A small helical protein meets a surface of grease and charge

The target is an SRPBCC family protein from unclassified Pedobacter, and the binder is a 76-residue minibinder. The site poses a mixed problem. Oily and aromatic side chains sit among acids, bases and exposed strand backbone, so a binder must cover the grease without stranding the charges. Everything here, shapes and rankings alike, is computed from modelled structures, and no experiment has yet tested it.

Target sequence: MKTVESIKRTLTLNAPKEKVWEVLTKDEYTREWYKEFSEGSHAKSDWREGSKITFQDLSGQGIIGVITVLQPHEHLEFRYNGILNKGVEDFESEEAVAVKGFKELYLIKETDGVCTLKIESDMNEEYVQMMEEAWDRALKVLKTLAEG

Starting binder sequence: MEEELDPFEELARRMVEAMREGRVLPLLLFHARVLLAILRDRAENAEDPEERERYLRAYDELKRAEAEYVRRERRQ

The two are predicted to dock like this:
Amino acid sequence: MKTVESIKRTLTLNAPKEKVWEVLTKDEYTREWYKEFSEGSHAKSDWREGSKITFQDLSGQGIIGVITVLQPHEHLEFRYNGILNKGVEDFESEEAVAVKGFKELYLIKETDGVCTLKIESDMNEEYVQMMEEAWDRALKVLKTLAEG
Amino acid sequence: MEEELDPFEELARRMVEAMREGRVLPLLLFHARVLLAILRDRAENAEDPEERERYLRAYDELKRAEAEYVRRERRQ
Repeated sequence: MKTVESIKRTLTLNAPKEKVWEVLTKDEYTREWYKEFSEGSHAKSDWREGSKITFQDLSGQGIIGVITVLQPHEHLEFRYNGILNKGVEDFESEEAVAVKGFKELYLIKETDGVCTLKIESDMNEEYVQMMEEAWDRALKVLKTLAEG
Repeated sequence: MEEELDPFEELARRMVEAMREGRVLPLLLFHARVLLAILRDRAENAEDPEERERYLRAYDELKRAEAEYVRRERRQ
């Protein structure tokens, strides 16, 4: 049985919640901070609650999930249920099963033109330390985009 | 005195072993690419030449192991 940990980060962003939401959901922004995880990383989705979302990199490796919460400018949440392997969807393999149920969430709260962005991302224990570094790199870019 | 093992170098060794031995680690290829990016960045920003060389060596070994692993998977 794999041990799951949750990576948690909180950012203060000098930006309105509408801009923060755009940075979290618009392709032109997400590609800029996603690439700190892997080159060419991008999301594909129609961005509706209950819809599929995929995240994949240049190699066609990625993860598949469902948007479980989409509350504009406030709460974005995904739950993973499969993987992409060279662009092919896989929901049944050992690797796919290993990510089922993993959560990733973003909570935005704004007070007087300043946002607090709370992030939680489930991760296999083996990768937590590495992924914390990746998140820290990505969040620096995210902050620059939001404030810029 | 024993040298402290860098956690990213250690993880890279574990990934290389998994790839070469055929052991299953969750999302191995995806996470290997994340680690490759981190190792490259650490090497580029290292001020100590010895530290830079350790990160470059870990990067090269992991990249080579990934290429071998992908090639082996395609031979079927």

On the target, Y127, M130 and M131 form an oily stretch of helix, with E126, E133 and R137 close by. F37 lies near them, E95 sits on another helix, and D57, Q61, G62 and I83 belong to strands. The binder faces all this with helix 1, helix 2 and the loop between them. Each variant below is compared with the working design, and replaces it only if it ranks better.

What happens if the first variant makes four substitutions, F8Y in helix 1 and P26K, L28F and R33A in helix 2?

Result: it ranks far worse. In the working design, F8 rests against the target's Q129, M130 and E133, P26 touches A98 and its backbone hydrogen-bonds to Y127, and R33 lies against S59, while L28 has little contact. The model cannot place the variant reliably, so its contacts explain nothing and no single substitution can be blamed.

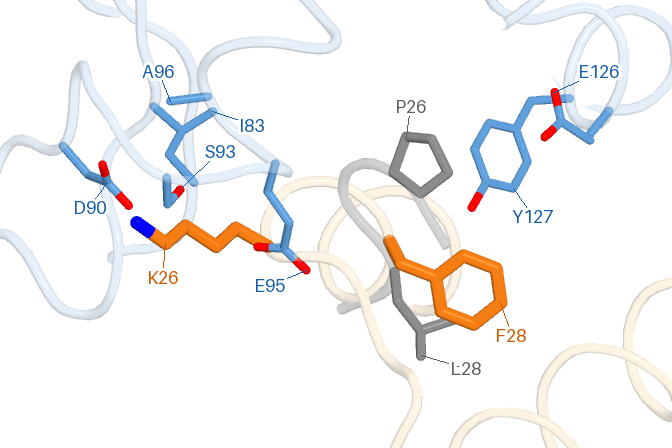
P26K and L28F near the target's E95, E126 and Y127, with the old side chains gray, the new ones orange and the target's residues blue. Each close-up shows one of several predicted models, with close polar atoms joined by dashes; the description keeps to bonds found in a majority of the models.

Does a smaller, more polar side chain suit helix 2 at I38T?

Result: computed binding goes up by a large margin, and T38 joins the working design. I38 lay against the target's M130 and E133. T38 keeps E133, gives up M130 and hydrogen-bonds to R137. A plausible reason is that a side chain with a hydroxyl fits these charged neighbours better than a purely oily one.

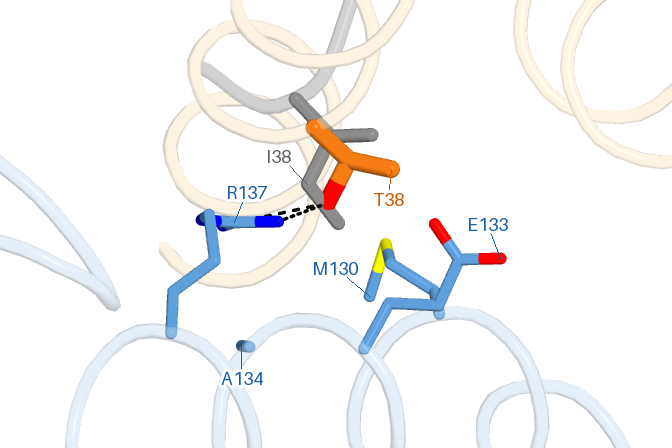
I38T beside the target's M130, E133, A134 and R137.

And D41Y, also in helix 2, which trades an acid for an aromatic ring?

Result: this one ranks worse. Both D41 and Y41 lie against the target's R137, and the binder's L27 even gains V99. The likely cost is charge: tyrosine lacks the negative charge that suits a positive arginine.

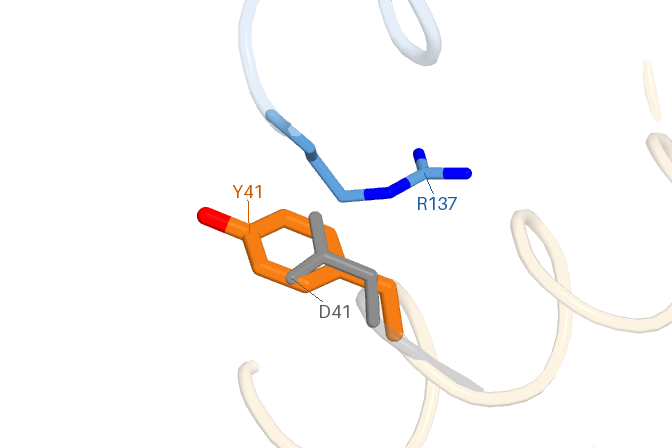
D41Y beside the target's R137.

What if four positions become oilier at once, with F8L in helix 1 and T38I, R40W and R42F in helix 2?

Result: the variant ranks far worse. Before the change, F8 covers the target's Q129, M130 and E133, T38 touches E133 and bonds to R137, and R42 forms a salt bridge with E133; R40 only grazes E39. Again the model gives no dependable placement, so the blame cannot be divided, though T38I does undo a substitution that helped alone.

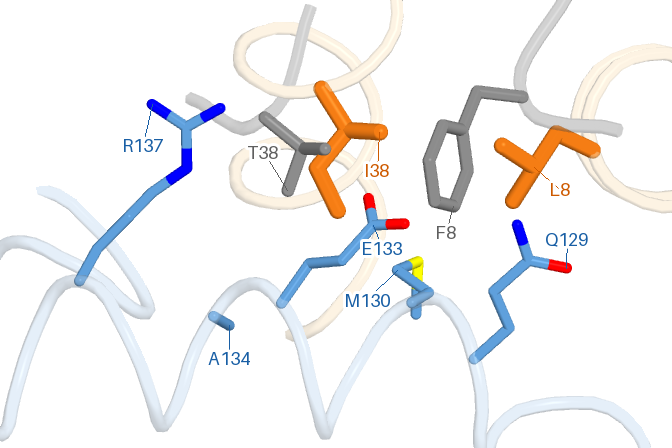
T38I and F8L near the target's Q129, M130, E133 and R137.

Can helix 2 use a side chain rich in hydrogen-bonding groups, as in P26N?

Result: computed binding goes down. P26 touches the target's I83, N85 and E95. N26 touches Q61 and I83, its side chain hydrogen-bonds to the backbone of G62 and L84, and its own backbone bonds to E95. That looks like a richer set of contacts, so they do not explain the loss.

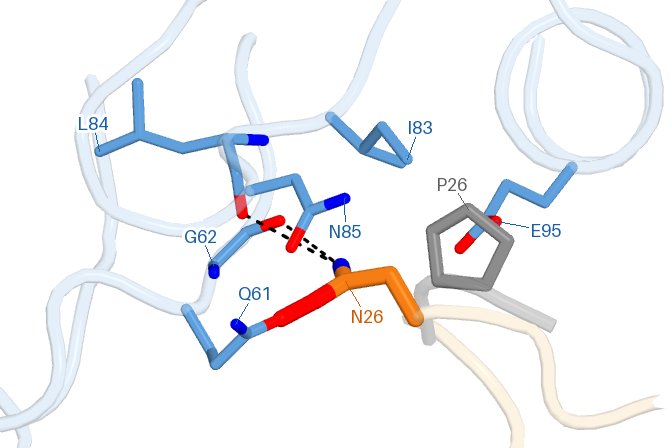
P26N among the target's Q61, G62, I83, L84, N85 and E95.

How does helix 2 respond to L28F, F30L, R33Y and R40L together?

Result: there is no real change in rank. R33 gives up a salt bridge with the target's D57 and a hydrogen bond to S59; Y33 instead bonds to the backbone of K35 and touches F37, S38 and E39. L30 gains contact with Q61 and G62, while positions 28 and 40 matter little in either form. Gains and losses may simply offset each other.

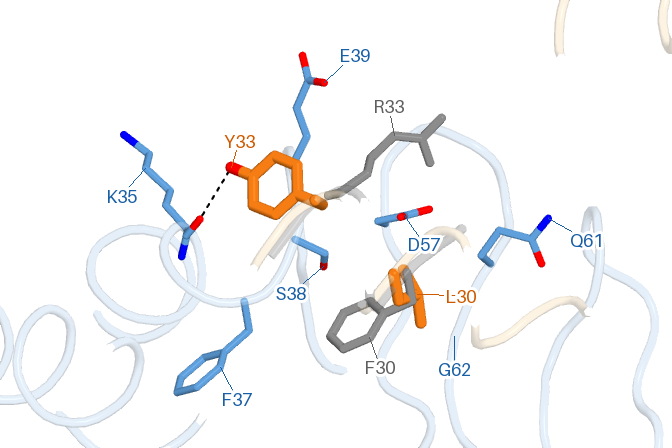
R33Y and F30L near the target's K35, F37, D57, Q61 and G62.

What does helix 1 lose when L11A trims a side chain?

Result: the variant ranks worse. L11 covers the target's Y127, and A11 has no lasting contact with the target. The binder's H31 also loses M130. Alanine is probably too small to fill the space beside this oily patch.

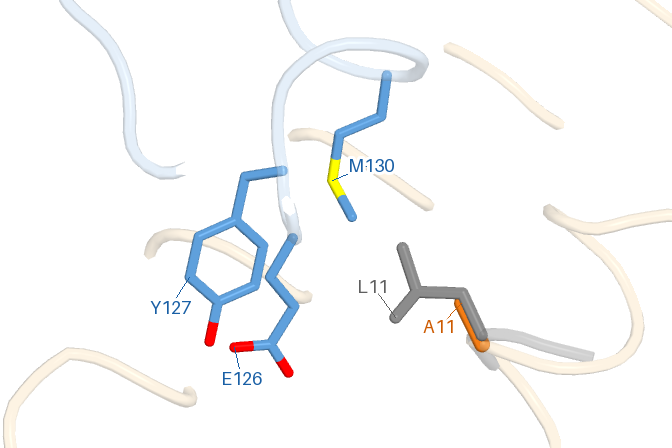
L11A near the target's E126, Y127 and M130.

Could F8Q, in helix 1, do better by matching the target's own glutamine?

Result: no, predicted binding falls. F8 spreads over the target's Q129, M130 and E133, and Q8 reaches only M130. A polar chain is likely a poorer cover for a methionine than an aromatic ring.

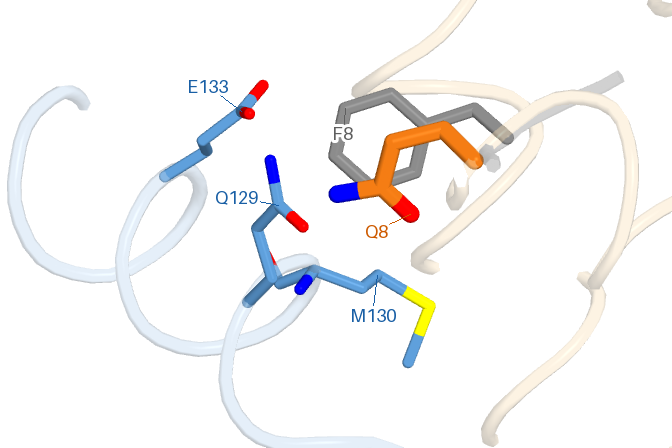
F8Q beside the target's Q129, M130 and E133.

Is one carbon important in helix 2, where L27V shortens an oily side chain?

Result: it seems so, because the variant ranks worse. L27 touches the target's G62 and I83; V27 keeps I83 and meets E95 but loses G62. The shorter side chain probably fills this spot less well.

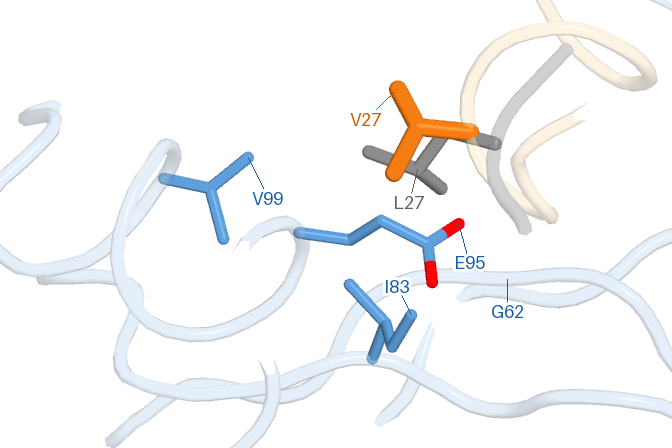
L27V near the target's G62, I83, E95 and V99.

What if L29Q puts a polar side chain in helix 2 where an oily one was?

Result: computed binding goes up, and Q29 enters the working design. L29 lay against the target's Q61. Q29 touches S59, and the backbones of L28, Q29 and F30 now hydrogen-bond to Q61, at the price of contacts from L25 to E95 and from P26 to N85. Glutamine probably suits these polar neighbours better than leucine does.

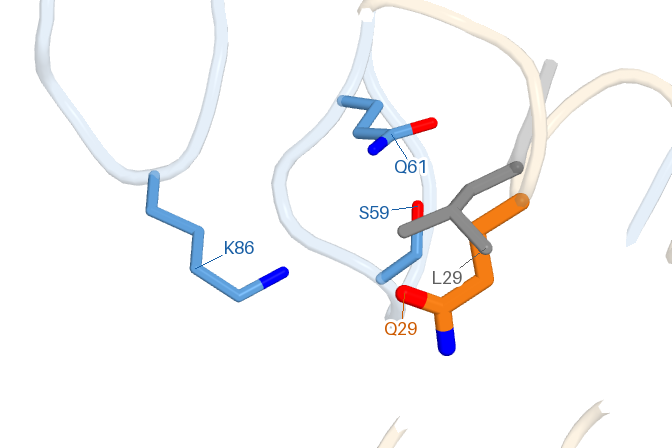
L29Q near the target's S59, Q61 and K86.

Suppose helix 1 carries a negative charge instead of a ring, through F8D?

Result: the drop is large. F8's contacts with the target's Q129, M130 and E133 disappear, and D8 sits close to E133, an acid near an acid. Repulsion and the lost oily cover both plausibly contribute.

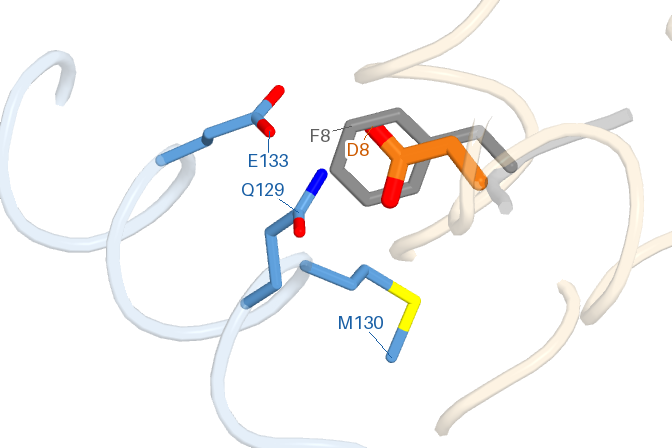
F8D beside the target's Q129, M130 and E133.

Does a large aromatic residue find a partner from the loop, in L25Y?

Result: the variant ranks level with the working design. L25 only brushes the target's Q61, and Y25 holds on to nothing. With so little contact at stake, a flat outcome is unsurprising.

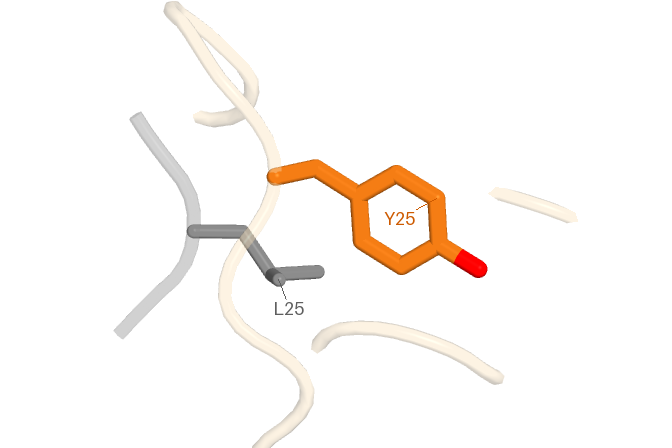
L25Y in the loop, with no target residue close enough to be drawn.

What becomes of helix 2 when R33F swaps a positive charge for a ring?

Result: it ranks worse. R33 pairs with the target's D57 and hydrogen-bonds to S38. F33 touches F37, S38 and E39, and the binder's F30 gains F37 and M131, but L27 loses G62, Q29 loses S59 and L28 loses its backbone bond to Q61. The extra aromatic contact apparently does not repay the lost charge pairing and the other losses.

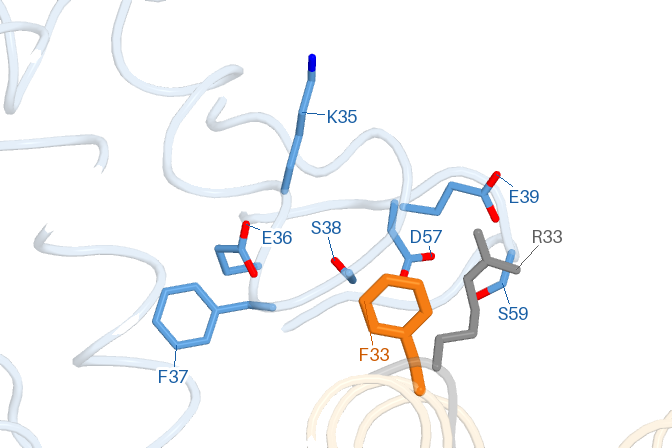
R33F near the target's F37, S38, E39, D57 and S59.

What do L25D in the loop and P26V, F30I and A37N in helix 2 do together?

Result: the variant ranks better, and all four substitutions are kept. V26 touches the target's Q61, I83 and N85, and its backbone bonds to E95. I30 trades S38, D57 and a backbone bond to Q61 for contact with Q61, G62 and I63. N37's side chain bonds to the backbone of K35 and F37, where A37 did little. L27 shifts from G62 and I83 to I63 and E95. There are blemishes: D25 lies near E95, another acid, and the binder's R14 loses its salt bridge with E126. New oily contact and hydrogen bonds may outweigh these, but the gain belongs to the set.

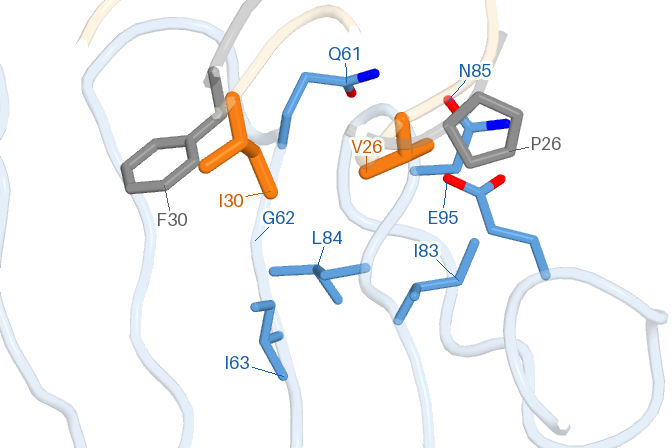
P26V and F30I among the target's Q61, G62, I63, I83 and E95.

How well does the interface take P7Y and L11T in helix 1 with R33S and V34E in helix 2?

Result: computed binding goes down sharply. Y7 keeps the target's Q129 and bonds to the backbone of E126, yet T11 loses Y127 and M130, S33 loses the salt bridge with D57, and E34 keeps F37 and M131 but not M130. An acid among oily residues is a likely problem, though the four effects cannot be separated.

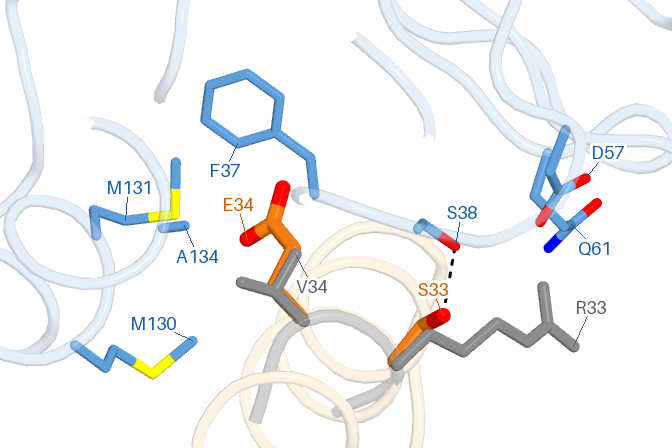
V34E and R33S near the target's F37, D57, M130 and M131.

Is there room in helix 2 for one more carbon, in V34I?

Result: the ranking hardly moves. Valine and isoleucine both touch the target's F37, M130 and M131. Elsewhere, L11 loses M130 and H31 loses M131, which may cancel any benefit of the added bulk.

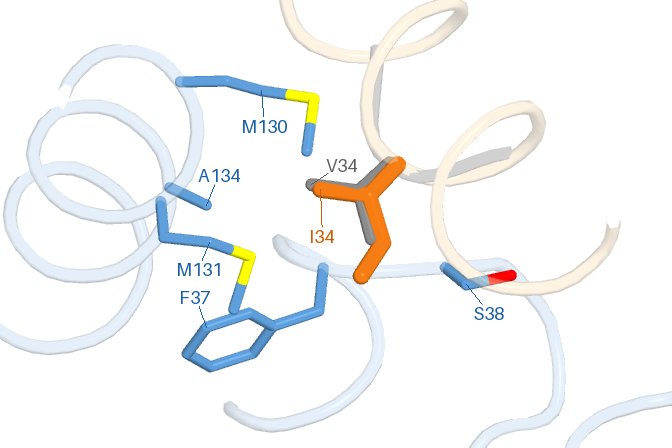
V34I beside the target's F37, M130 and M131.

Do larger or charged side chains help in L11K and M15F of helix 1, with I30W and R40Y of helix 2?

Result: the variant ranks worse. K11 exchanges the target's Y127 and M130 for a salt bridge with E126 and a bond to its backbone, and F15 adds M130 to Y127. W30, however, nearly loses touch, where I30 met Q61, G62 and I63. Tryptophan may be too bulky there, but the substitutions were not tested apart.

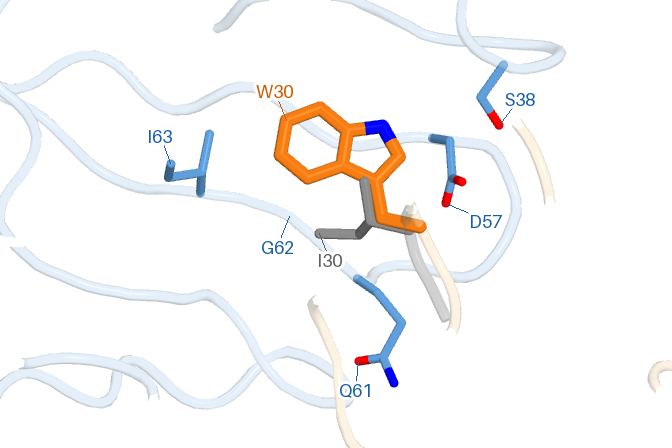
I30W near the target's S38, D57, Q61, G62 and I63.

What if E17D in helix 1 is joined by H31A, V34I and L35A in helix 2?

Result: it comes out about even. A31 keeps the target's Y127 but loses M123, M130 and M131, and A35 only skims M130. I34 holds the same three residues as V34, and position 17 is away from the target in both forms. New hydrogen bonds to Q129, from D6 and from the backbone of F8, may offset the lost contact.

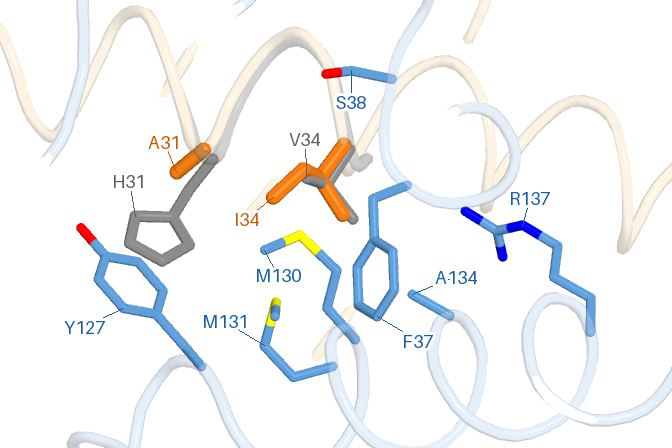
V34I and H31A near the target's F37, Y127, M130 and M131.

The best design overall is therefore the working design with I38T, L29Q, L25D, P26V, F30I and A37N, and it is predicted to bind far better than the start.

Final binder sequence: MEEELDPFEELARRMVEAMREGRVDVLLQIHARVLLNTLRDRAENAEDPEERERYLRAYDELKRAEAEYVRRERRQ

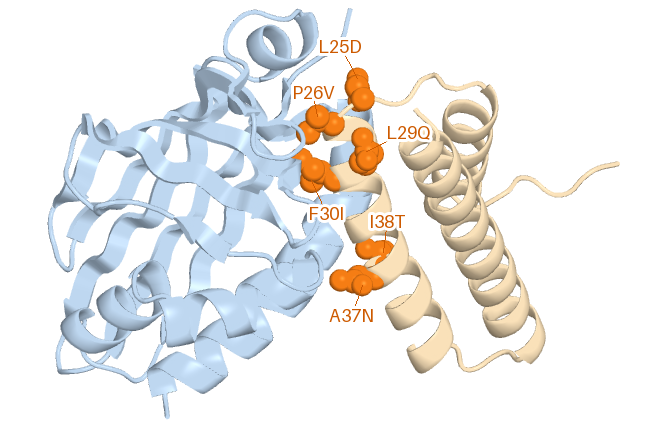
The whole final complex, with the target pale blue, the binder pale orange and the changed side chains as orange spheres.

What, then, does this target want from a binder? The predictions favor an oily core facing Y127, M130 and M131. Keep phenylalanine at 8, since glutamine and aspartate both rank worse there, and leucine at 11, since alanine does. Position 34 accepts valine or isoleucine. Leucine at 27 is favored over valine.

Around that core, polarity should match the neighbours. Threonine at 38 suits E133 and R137, aspartate at 41 suits R137, and glutamine at 29 suits the strand near S59 and Q61. Arginine at 33 pairs with D57 and ranks above phenylalanine, although tyrosine was tolerated in a mixed variant. Valine at 26, isoleucine at 30 and asparagine at 37 look useful, but they were only tested together.

Avoid an acid facing E133, and avoid trimming the side chains that cover the oily patch. Be wary, with less certainty, of an acid at 34 or a tryptophan at 30, because each was seen only in company. Above all, a new contact is not a gain in itself: several variants here add contacts and still rank worse.